Mutations in a minibinder for a haloarchaeal RICIN domain-containing protein

The target is a RICIN domain-containing protein from Halobacteria, and the sequence used here may be one domain of it.

Target sequence: MSEGTYRLTNANSGKFLEVANADTSDGANVRQYADTGHPCQEWDVSANGDGTYTFTNANSGKFLEVAGAGTSDGDNVRQYADTGSPCQDWIVLDNGDGTVSLENANSGKVAEVYEASTADGANVVQWSSNGGAWQRWNLQQI

Starting minibinder sequence: SFEDFLKVASEEDRFYARTEMERLMLAKGFSRLEAAEAYLAFGEAYIENYLGQDVIEAFEVYYERLMQ

Here is the predicted structure of the unmutated complex.
């Protein structure tokens, strides 16, 4: 995956991965939402050099992470300051259909829009990979 | 629609139904994708056929019929 700034849309809903309400604080929630054009829907992707990547929100500078380094299905995905934890490191898996899945390096689970919801504001969590479209993301480098 | 199921069933009941569908189907040798699709189908069936019933009871009836 090329480093740079990306917008990510869920393959099931077509909606954008964002930090809710353009919040800049640690622990602010990550969700899907319709296109607003706001930088809270933009992610700076950096290679760690070991096959993992960090995703930092262009609005806040904070890292996409699984809250509390959780390893369970349904654990929340949020932004947080750099902690050095592998819960902030992601493996970008090529699905072979033009989409990717985002596997958390700590848990081995993938980022999904919870329960395949298509609604604005639907939450993003980690879950065991199942191949469903709500666990797949389109990348748009900007 | 499945979206309607998300609006009427509690998060607790939905989490149980999703995870129980996965557990039961994986134990019988189905794939995770098959279990995920079955959960989505249950949510649609709930709206079409079981609306107003206890979600957990409806799940148990649905699963029993699915496995006949």
């Amino acid at each position: 995956m090329s480093e740079g700034t990306y917008r990510l849309t869920n393959a099931n809903s077509g909606k954008f991965l964002e930090v809710a309400n353009a919040d800049t604080s640690d622990g602010a929630n990550v969700r899907q939402y319709a296109d607003t054009g706001h930088p809270c829907q933009e992610w700076d992707v950096s290679a760690n050099g070991d096959g993992t990547y960090t995703f930092t929100n262009a609005n806040s500078g904070k890292f996409l992470e699984v809250a509390g380094a959780g390893t369970s299905d349904g654990d929340n995905v949020r932004q947080y300051a750099d902690t050095g934890s592998p819960c902030q490191d992601w493996i970008v898996l090529d699905n072979g259909d033009g989409t990717v899945s985002l596997e958390n390096a700590n848990s081995g689970k993938v980022a999904e829009v919870y329960e395949a919801s298509t609604a604005d504001g639907a939450n993003v969590v980690q879950w065991s990979s199942n191949g469903g479209a709500w666990q797949r993301w389109n990348l748009q480098q900007i | 629609s499945f979206e309607d199921f998300l609006k009427v069933a509690s998060e607790e009941d939905r989490f149980y139904a999703r995870t129980e569908m996965e557990r039961l189907m994986l134990a019988k040798g189905f794939s995770r994708l098959e279990a995920a699709e079955a959960y989505l189908a249950f949510g649609e069936a709930y709206i079409e056929n079981y609306l107003g019933q206890d979600v957990i009871e409806a799940f148990e009836v649905y699963y029993e019929r699915l496995m006949q």

The structures are computed models, and each effect on binding is likewise a calculation, judged from how a structure prediction model rated the interface; nothing here was measured.

The first design carries p.Glu11Val, on the binder's second helix. In the starting design, Glu11 only grazes the target's Tyr114. Predicted binding is reduced, and the starting design remains the best design so far. The model no longer settles on a reliable placement for the binder, so no contacts can be read for Val11. Valine has neither the charge nor the polarity of glutamate, which may matter beside a tyrosine hydroxyl, but so slight a contact does not fully explain the loss.

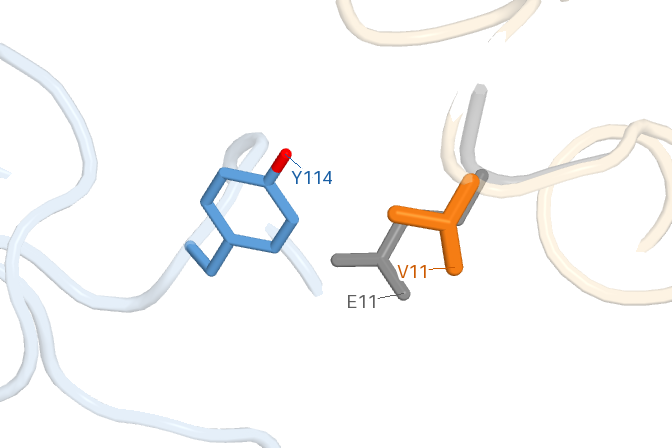
Close-up of p.Glu11Val near the target's Tyr114, with the old side chain in gray, the new one in orange and the target residue in blue. Dashes in these pictures mark polar contacts in a single prediction; the description keeps to bonds found in a majority of the models.

The next design, again built on the starting sequence, carries p.Arg18Trp. Arg18 sits on helix 2, where it forms a salt bridge with the target's Glu112 and lies against the target's Trp127. Predicted binding is strongly reduced, and the mutation is dropped. No dependable pose emerges for Trp18. Tryptophan is aromatic, like its would-be neighbor Trp127, but it has no positive charge to offer Glu112, and that is a likely part of the problem.

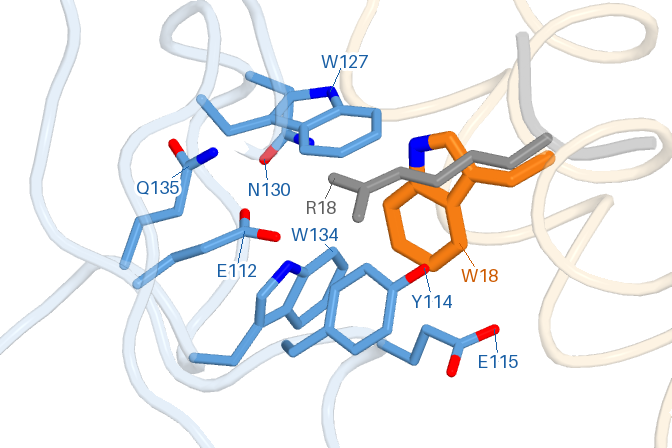
Close-up of p.Arg18Trp with target residues including Glu112 and Trp127.

Two arginines change in the following design, p.Arg14Asn + p.Arg65Lys. Arg14, on helix 2, rests against the target's Glu115 and forms a salt bridge with it. Arg65, on helix 4, has no steady contact with the target. The modelled interaction gets much weaker, so the starting design is kept. The prediction gives no trustworthy position for either new residue. The two mutations were made together, but the loss of positive charge opposite Glu115 is the likelier cause, since lysine at position 65 keeps its charge and replaces a residue that was not in steady contact.

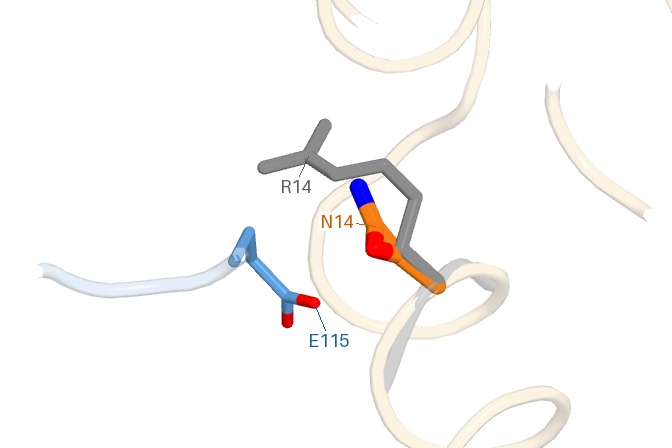
Close-up of p.Arg14Asn beside the target's Glu115.

The design with p.Glu22Asp + p.Leu33Tyr alters helices 2 and 3. Glu22 hydrogen-bonds to the target's Trp127 and lies against it, although it also sits near the target's Asp73, which carries the same negative charge. Leu33 lightly touches the target's Asn130, Gly131 and Gly132. Predicted binding is reduced, and neither mutation is carried forward. Asp22 remains close to Asp73 but loses both contacts with Trp127, perhaps because its side chain is shorter. Tyr33 makes only the same light contact as leucine did. Elsewhere, the binder's Tyr39 now rests against Glu115 while Arg14 no longer does. The separate effects of the two mutations cannot be told apart.

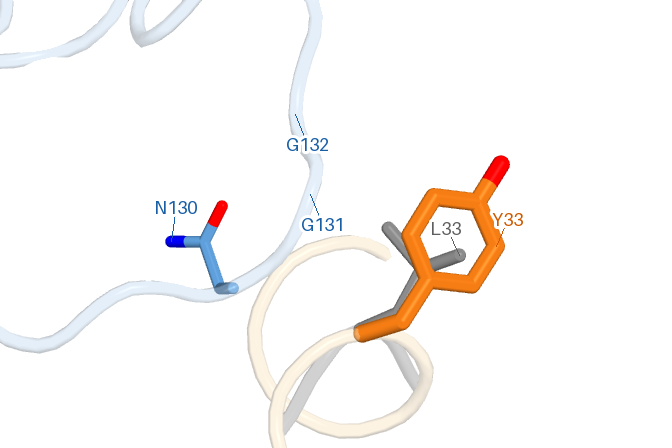
Close-up of p.Leu33Tyr near the target's Asn130, Gly131 and Gly132.

Helix 1 is the site of p.Phe2Tyr + p.Glu3Asp. Phe2 lies against the target's Glu115, while Glu3 hydrogen-bonds to both the backbone and the side chain of the target's Thr118. Predicted binding is improved, and this double mutant becomes the best design so far. Tyr2 now hydrogen-bonds to the backbone of Glu115, and Asp3 keeps its bond to the Thr118 side chain but gives up the one to the backbone. The hydroxyl that tyrosine adds to the ring plausibly helps, though the pair was never split, so the gain belongs to both mutations together.

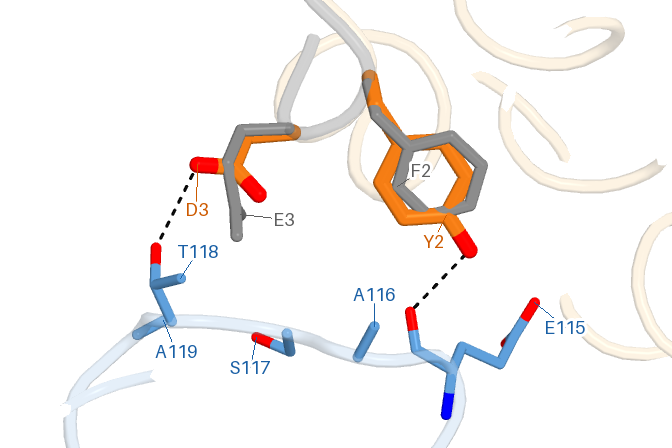
Close-up of p.Phe2Tyr and p.Glu3Asp with target residues including Glu115 and Thr118.

From this new parent, the next design carries p.Arg32Leu + p.Leu33Ile on helix 3. Arg32 lies against the target's Asn130, and Leu33 brushes Asn130 and the two glycines after it. The modelled interaction gets much weaker, and the parent stays in place. Yet Leu32 still rests against Asn130, and Ile33 now does so as well. The contacts therefore do not explain the drop; one possibility is that two greasy side chains suit a polar asparagine poorly.

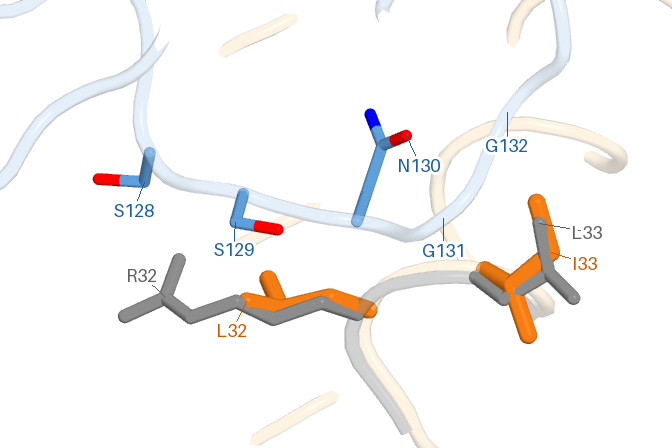
Close-up of p.Arg32Leu and p.Leu33Ile with target residues including Asn130, Gly131 and Gly132.

A single mutation follows, p.Tyr39Asn. Tyr39, on helix 3, hydrogen-bonds to the target's Glu115. Predicted binding falls sharply, and tyrosine is retained. The model cannot place the interface with confidence. Asparagine is also able to hydrogen-bond, but it is smaller and has no aromatic ring, which suggests that polarity alone is not enough here.

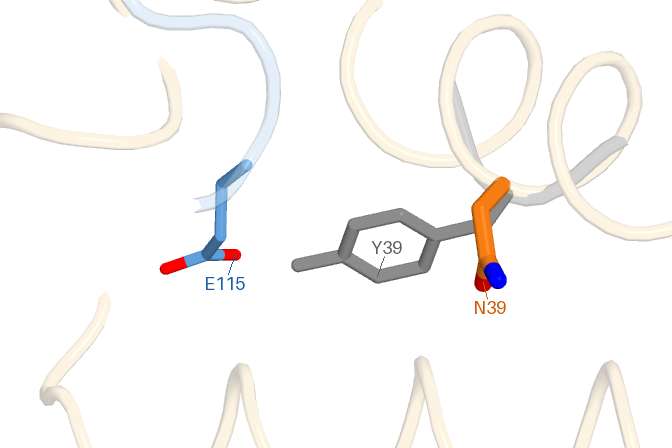
Close-up of p.Tyr39Asn, laid onto the earlier design's pose, beside the target's Glu115.

Position 18 is revisited with p.Arg18Lys, a change that keeps the positive charge. Arg18 still pairs with Glu112 and lies against Trp127 in the best design so far. Predicted binding is again strongly reduced, and arginine stays. Lys18 has no reliable pose. Charge by itself is evidently insufficient in the model; arginine's broad, flat charged group may be better suited to serving an acid and an aromatic ring at once.

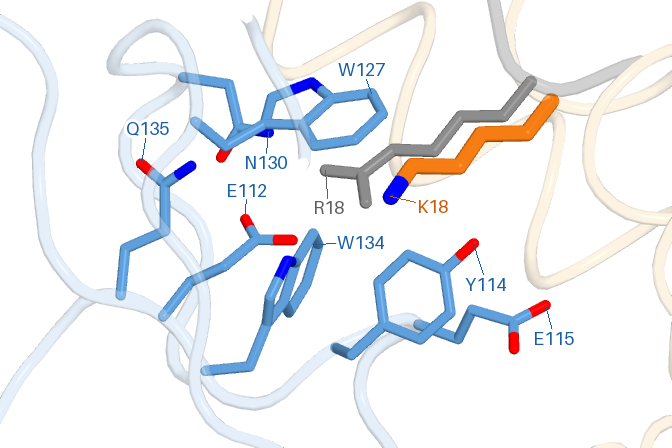
Close-up of p.Arg18Lys with target residues including Glu112 and Trp127.

The next design combines p.Arg18Phe + p.Arg32Asn. The first replaces the residue that contacts Glu112 and Trp127, the second the one that rests against Asn130. The modelled interaction is far weaker, and both mutations are discarded. Neither new side chain is confidently positioned. Phenylalanine cannot form the salt bridge with Glu112, a probable contributor, but the share due to Asn32 is unknown.

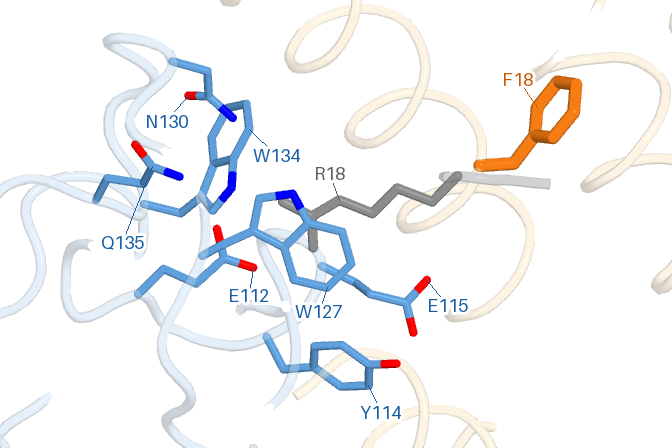
Close-up of p.Arg18Phe, laid onto the earlier design's pose, with target residues including Glu112 and Trp127.

Helix 3 changes twice in p.Leu33Phe + p.Tyr39His. Leu33 has its light contact with Asn130, Gly131 and Gly132, and Tyr39 its hydrogen bond to Glu115. Predicted binding is much reduced, leaving the best design so far as it was. No firm pose is available for either residue. Histidine has a smaller ring than tyrosine and lacks its hydroxyl, which may cost the contact with Glu115, though Phe33 could equally be at fault.

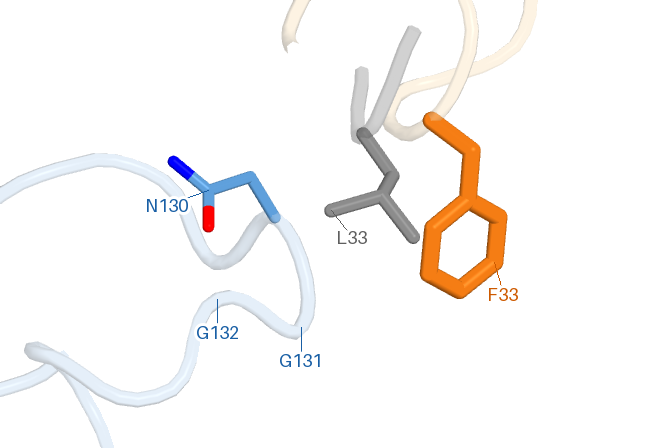
Close-up of p.Leu33Phe, laid onto the earlier design's pose, near the target's Asn130, Gly131 and Gly132.

In p.Arg14Tyr, the residue that pairs with and rests against Glu115 is replaced on its own. A large loss of predicted binding results, and Arg14 is kept. The model offers no secure placement for Tyr14. Tyrosine can still form hydrogen bonds, but it brings no positive charge to meet the glutamate, which is the likely reason.

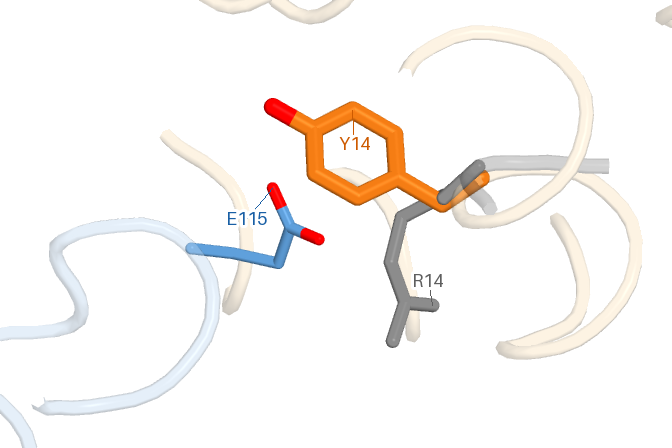
Close-up of p.Arg14Tyr beside the target's Glu115.

The design p.Arg32Leu + p.Leu33Tyr pairs two replacements already seen in other combinations. Again the contacts at stake are that of Arg32 with Asn130 and the light touch of Leu33 on Asn130, Gly131 and Gly132. Predicted binding is strongly reduced, so the parent sequence continues. This time even the pose is uncertain. Losing arginine's polar, charged end near Asn130 may contribute, but the two mutations cannot be separated.

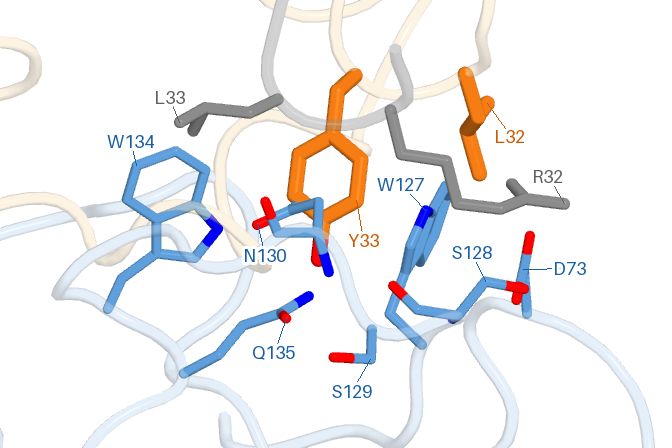
Close-up of p.Arg32Leu and p.Leu33Tyr, laid onto the earlier design's pose, with target residues including Trp127 and Asn130.

Both arginines change once more in p.Arg18Leu + p.Arg32Phe. Arg18 bridges to Glu112 and covers Trp127; Arg32 lies on Asn130. The modelled interaction gets much weaker, and neither mutation is adopted. The new residues have no well-determined positions. Leucine leaves the charge of Glu112 unanswered, a likely factor, while the effect of Phe32 remains hidden.

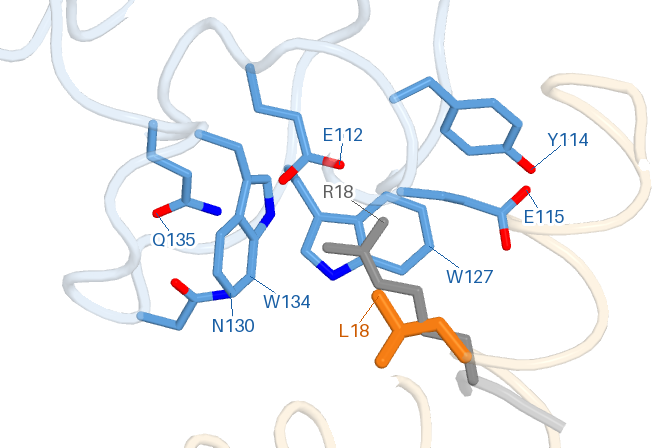
Close-up of p.Arg18Leu, laid onto the earlier design's pose, with target residues including Glu112 and Trp127.

Helices 1 and 3 are altered together in p.Leu6Ile + p.Arg32Met. Leu6 nestles against the target's Glu115 and Ser117, and Arg32 against Asn130. Predicted binding drops heavily, and the best design so far is unchanged. Ile6 now makes only fleeting contact with Glu115 and Ser117, whereas Met32 still rests against Asn130. Isoleucine's different branching may fit less well, but the loss of arginine's charge is not ruled out.

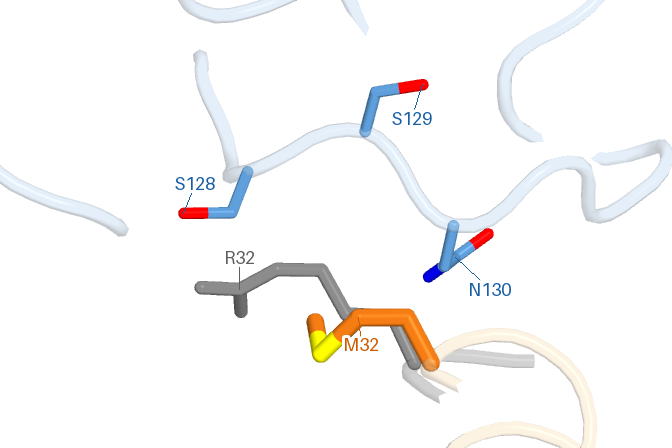
Close-up of p.Arg32Met with the target's Ser128, Ser129 and Asn130.

The next design carries p.Tyr2His + p.Arg18Lys. Tyr2 hydrogen-bonds to the backbone of Glu115, and Arg18 holds Glu112 and Trp127. Predicted binding is strongly reduced, and both original residues are retained. No pose is reliable enough to show new contacts. Since p.Arg18Lys alone already caused a large loss in this same parent, it could account for the result, and nothing firm can be said about His2.

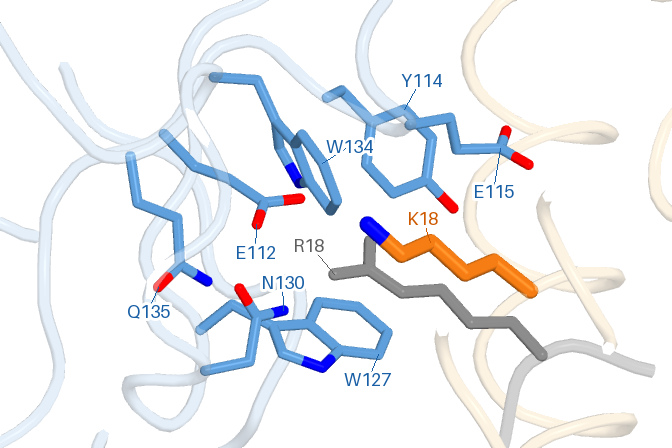
Close-up of p.Arg18Lys, laid onto the earlier design's pose, with target residues including Glu112 and Trp127.

With p.Glu22Asn + p.Leu33His, the negative charge near Asp73 is removed. In the parent, Glu22 also hydrogen-bonds to Trp127, while Leu33 only skims Asn130, Gly131 and Gly132. The modelled interaction is much weaker, and the parent is kept. Neither residue can be placed confidently. Relieving the repulsion from Asp73 is evidently not enough to rescue this pair, and the contacts do not show which mutation does the harm.

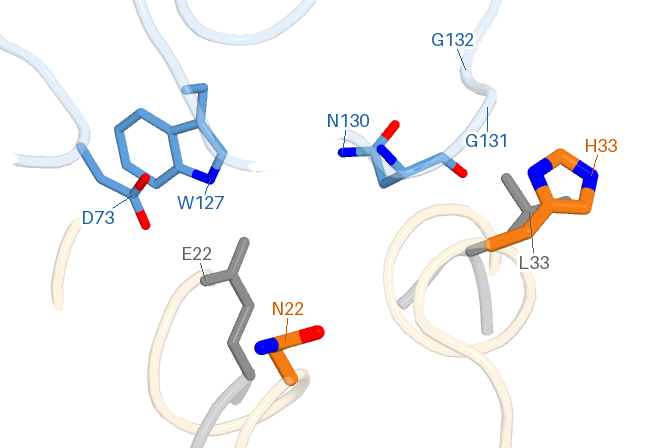
Close-up of p.Glu22Asn and p.Leu33His with target residues including Asp73, Trp127 and Asn130.

The next design carries p.Tyr39Trp alone. The tyrosine it replaces hydrogen-bonds to Glu115. Predicted binding is improved, and the mutation is carried forward. Trp39 gives up that hydrogen bond but lies against both Glu115 and the target's Trp134. Its larger aromatic surface probably more than repays the lost bond.

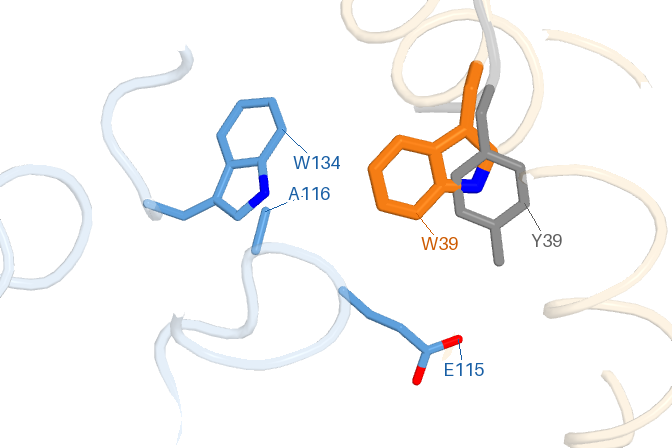
Close-up of p.Tyr39Trp with the target's Glu115, Ala116 and Trp134.

The best design overall is therefore the starting sequence with p.Phe2Tyr + p.Glu3Asp + p.Tyr39Trp. Its predicted binding is much improved over the start, and its modelled interface is confident.

Final minibinder sequence: SYDDFLKVASEEDRFYARTEMERLMLAKGFSRLEAAEAWLAFGEAYIENYLGQDVIEAFEVYYERLMQ

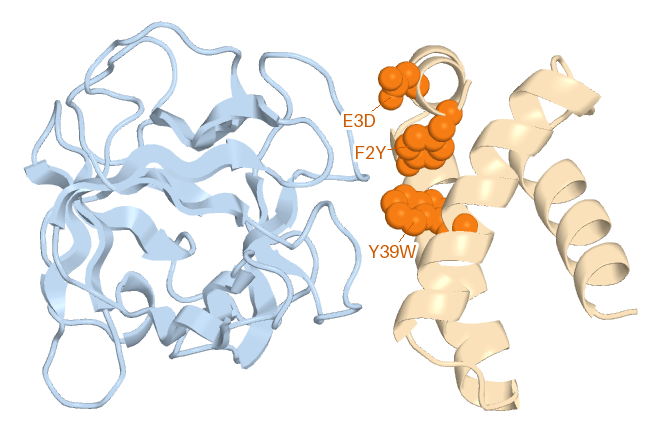
The whole final complex, with the target in pale blue, the binder in pale orange and the side chains that differ from the start as orange spheres.

What this target wants, as far as the predictions go, is a binder that answers its acidic residues and covers its tryptophans. They most clearly favor arginine at binder position 18, between the target's Glu112 and Trp127: lysine and tryptophan each fail there alone, and phenylalanine and leucine fail in pairs. Arginine is also favored at position 14, opposite Glu115, where tyrosine alone brings a large loss and asparagine does so within a pair.

At position 39, a large aromatic side chain is favored. Tryptophan, reaching Glu115 and Trp134, is predicted to be better than tyrosine, while asparagine is much worse and histidine fails alongside another mutation. On helix 1, tyrosine at position 2 and aspartate at position 3 are favored as a pair, facing Glu115 and Thr118.

Other lessons are less certain. Arg32, against Asn130, is best left alone, since leucine, asparagine, phenylalanine and methionine all accompany large losses, but always with a second mutation. Keeping Leu33, Leu6 and Glu22 is also the cautious choice, though their replacements were likewise tested only in pairs. Glu11 is worth keeping too, as valine reduces predicted binding and the final model shows Glu11 hydrogen-bonded to Tyr114. Phe15 and Thr19 against Trp127, Ala36 against Asn130 and Trp134, and Leu40 against Trp134 complete the modelled interface, but no replacements were tried there.

The main things to avoid are removing positive charge opposite Glu112 or Glu115, assuming that lysine can stand in for arginine at position 18, and shrinking the aromatic residue at position 39. Preserving a contact is not enough either: some designs still touch Asn130 and are nevertheless predicted to bind much more weakly.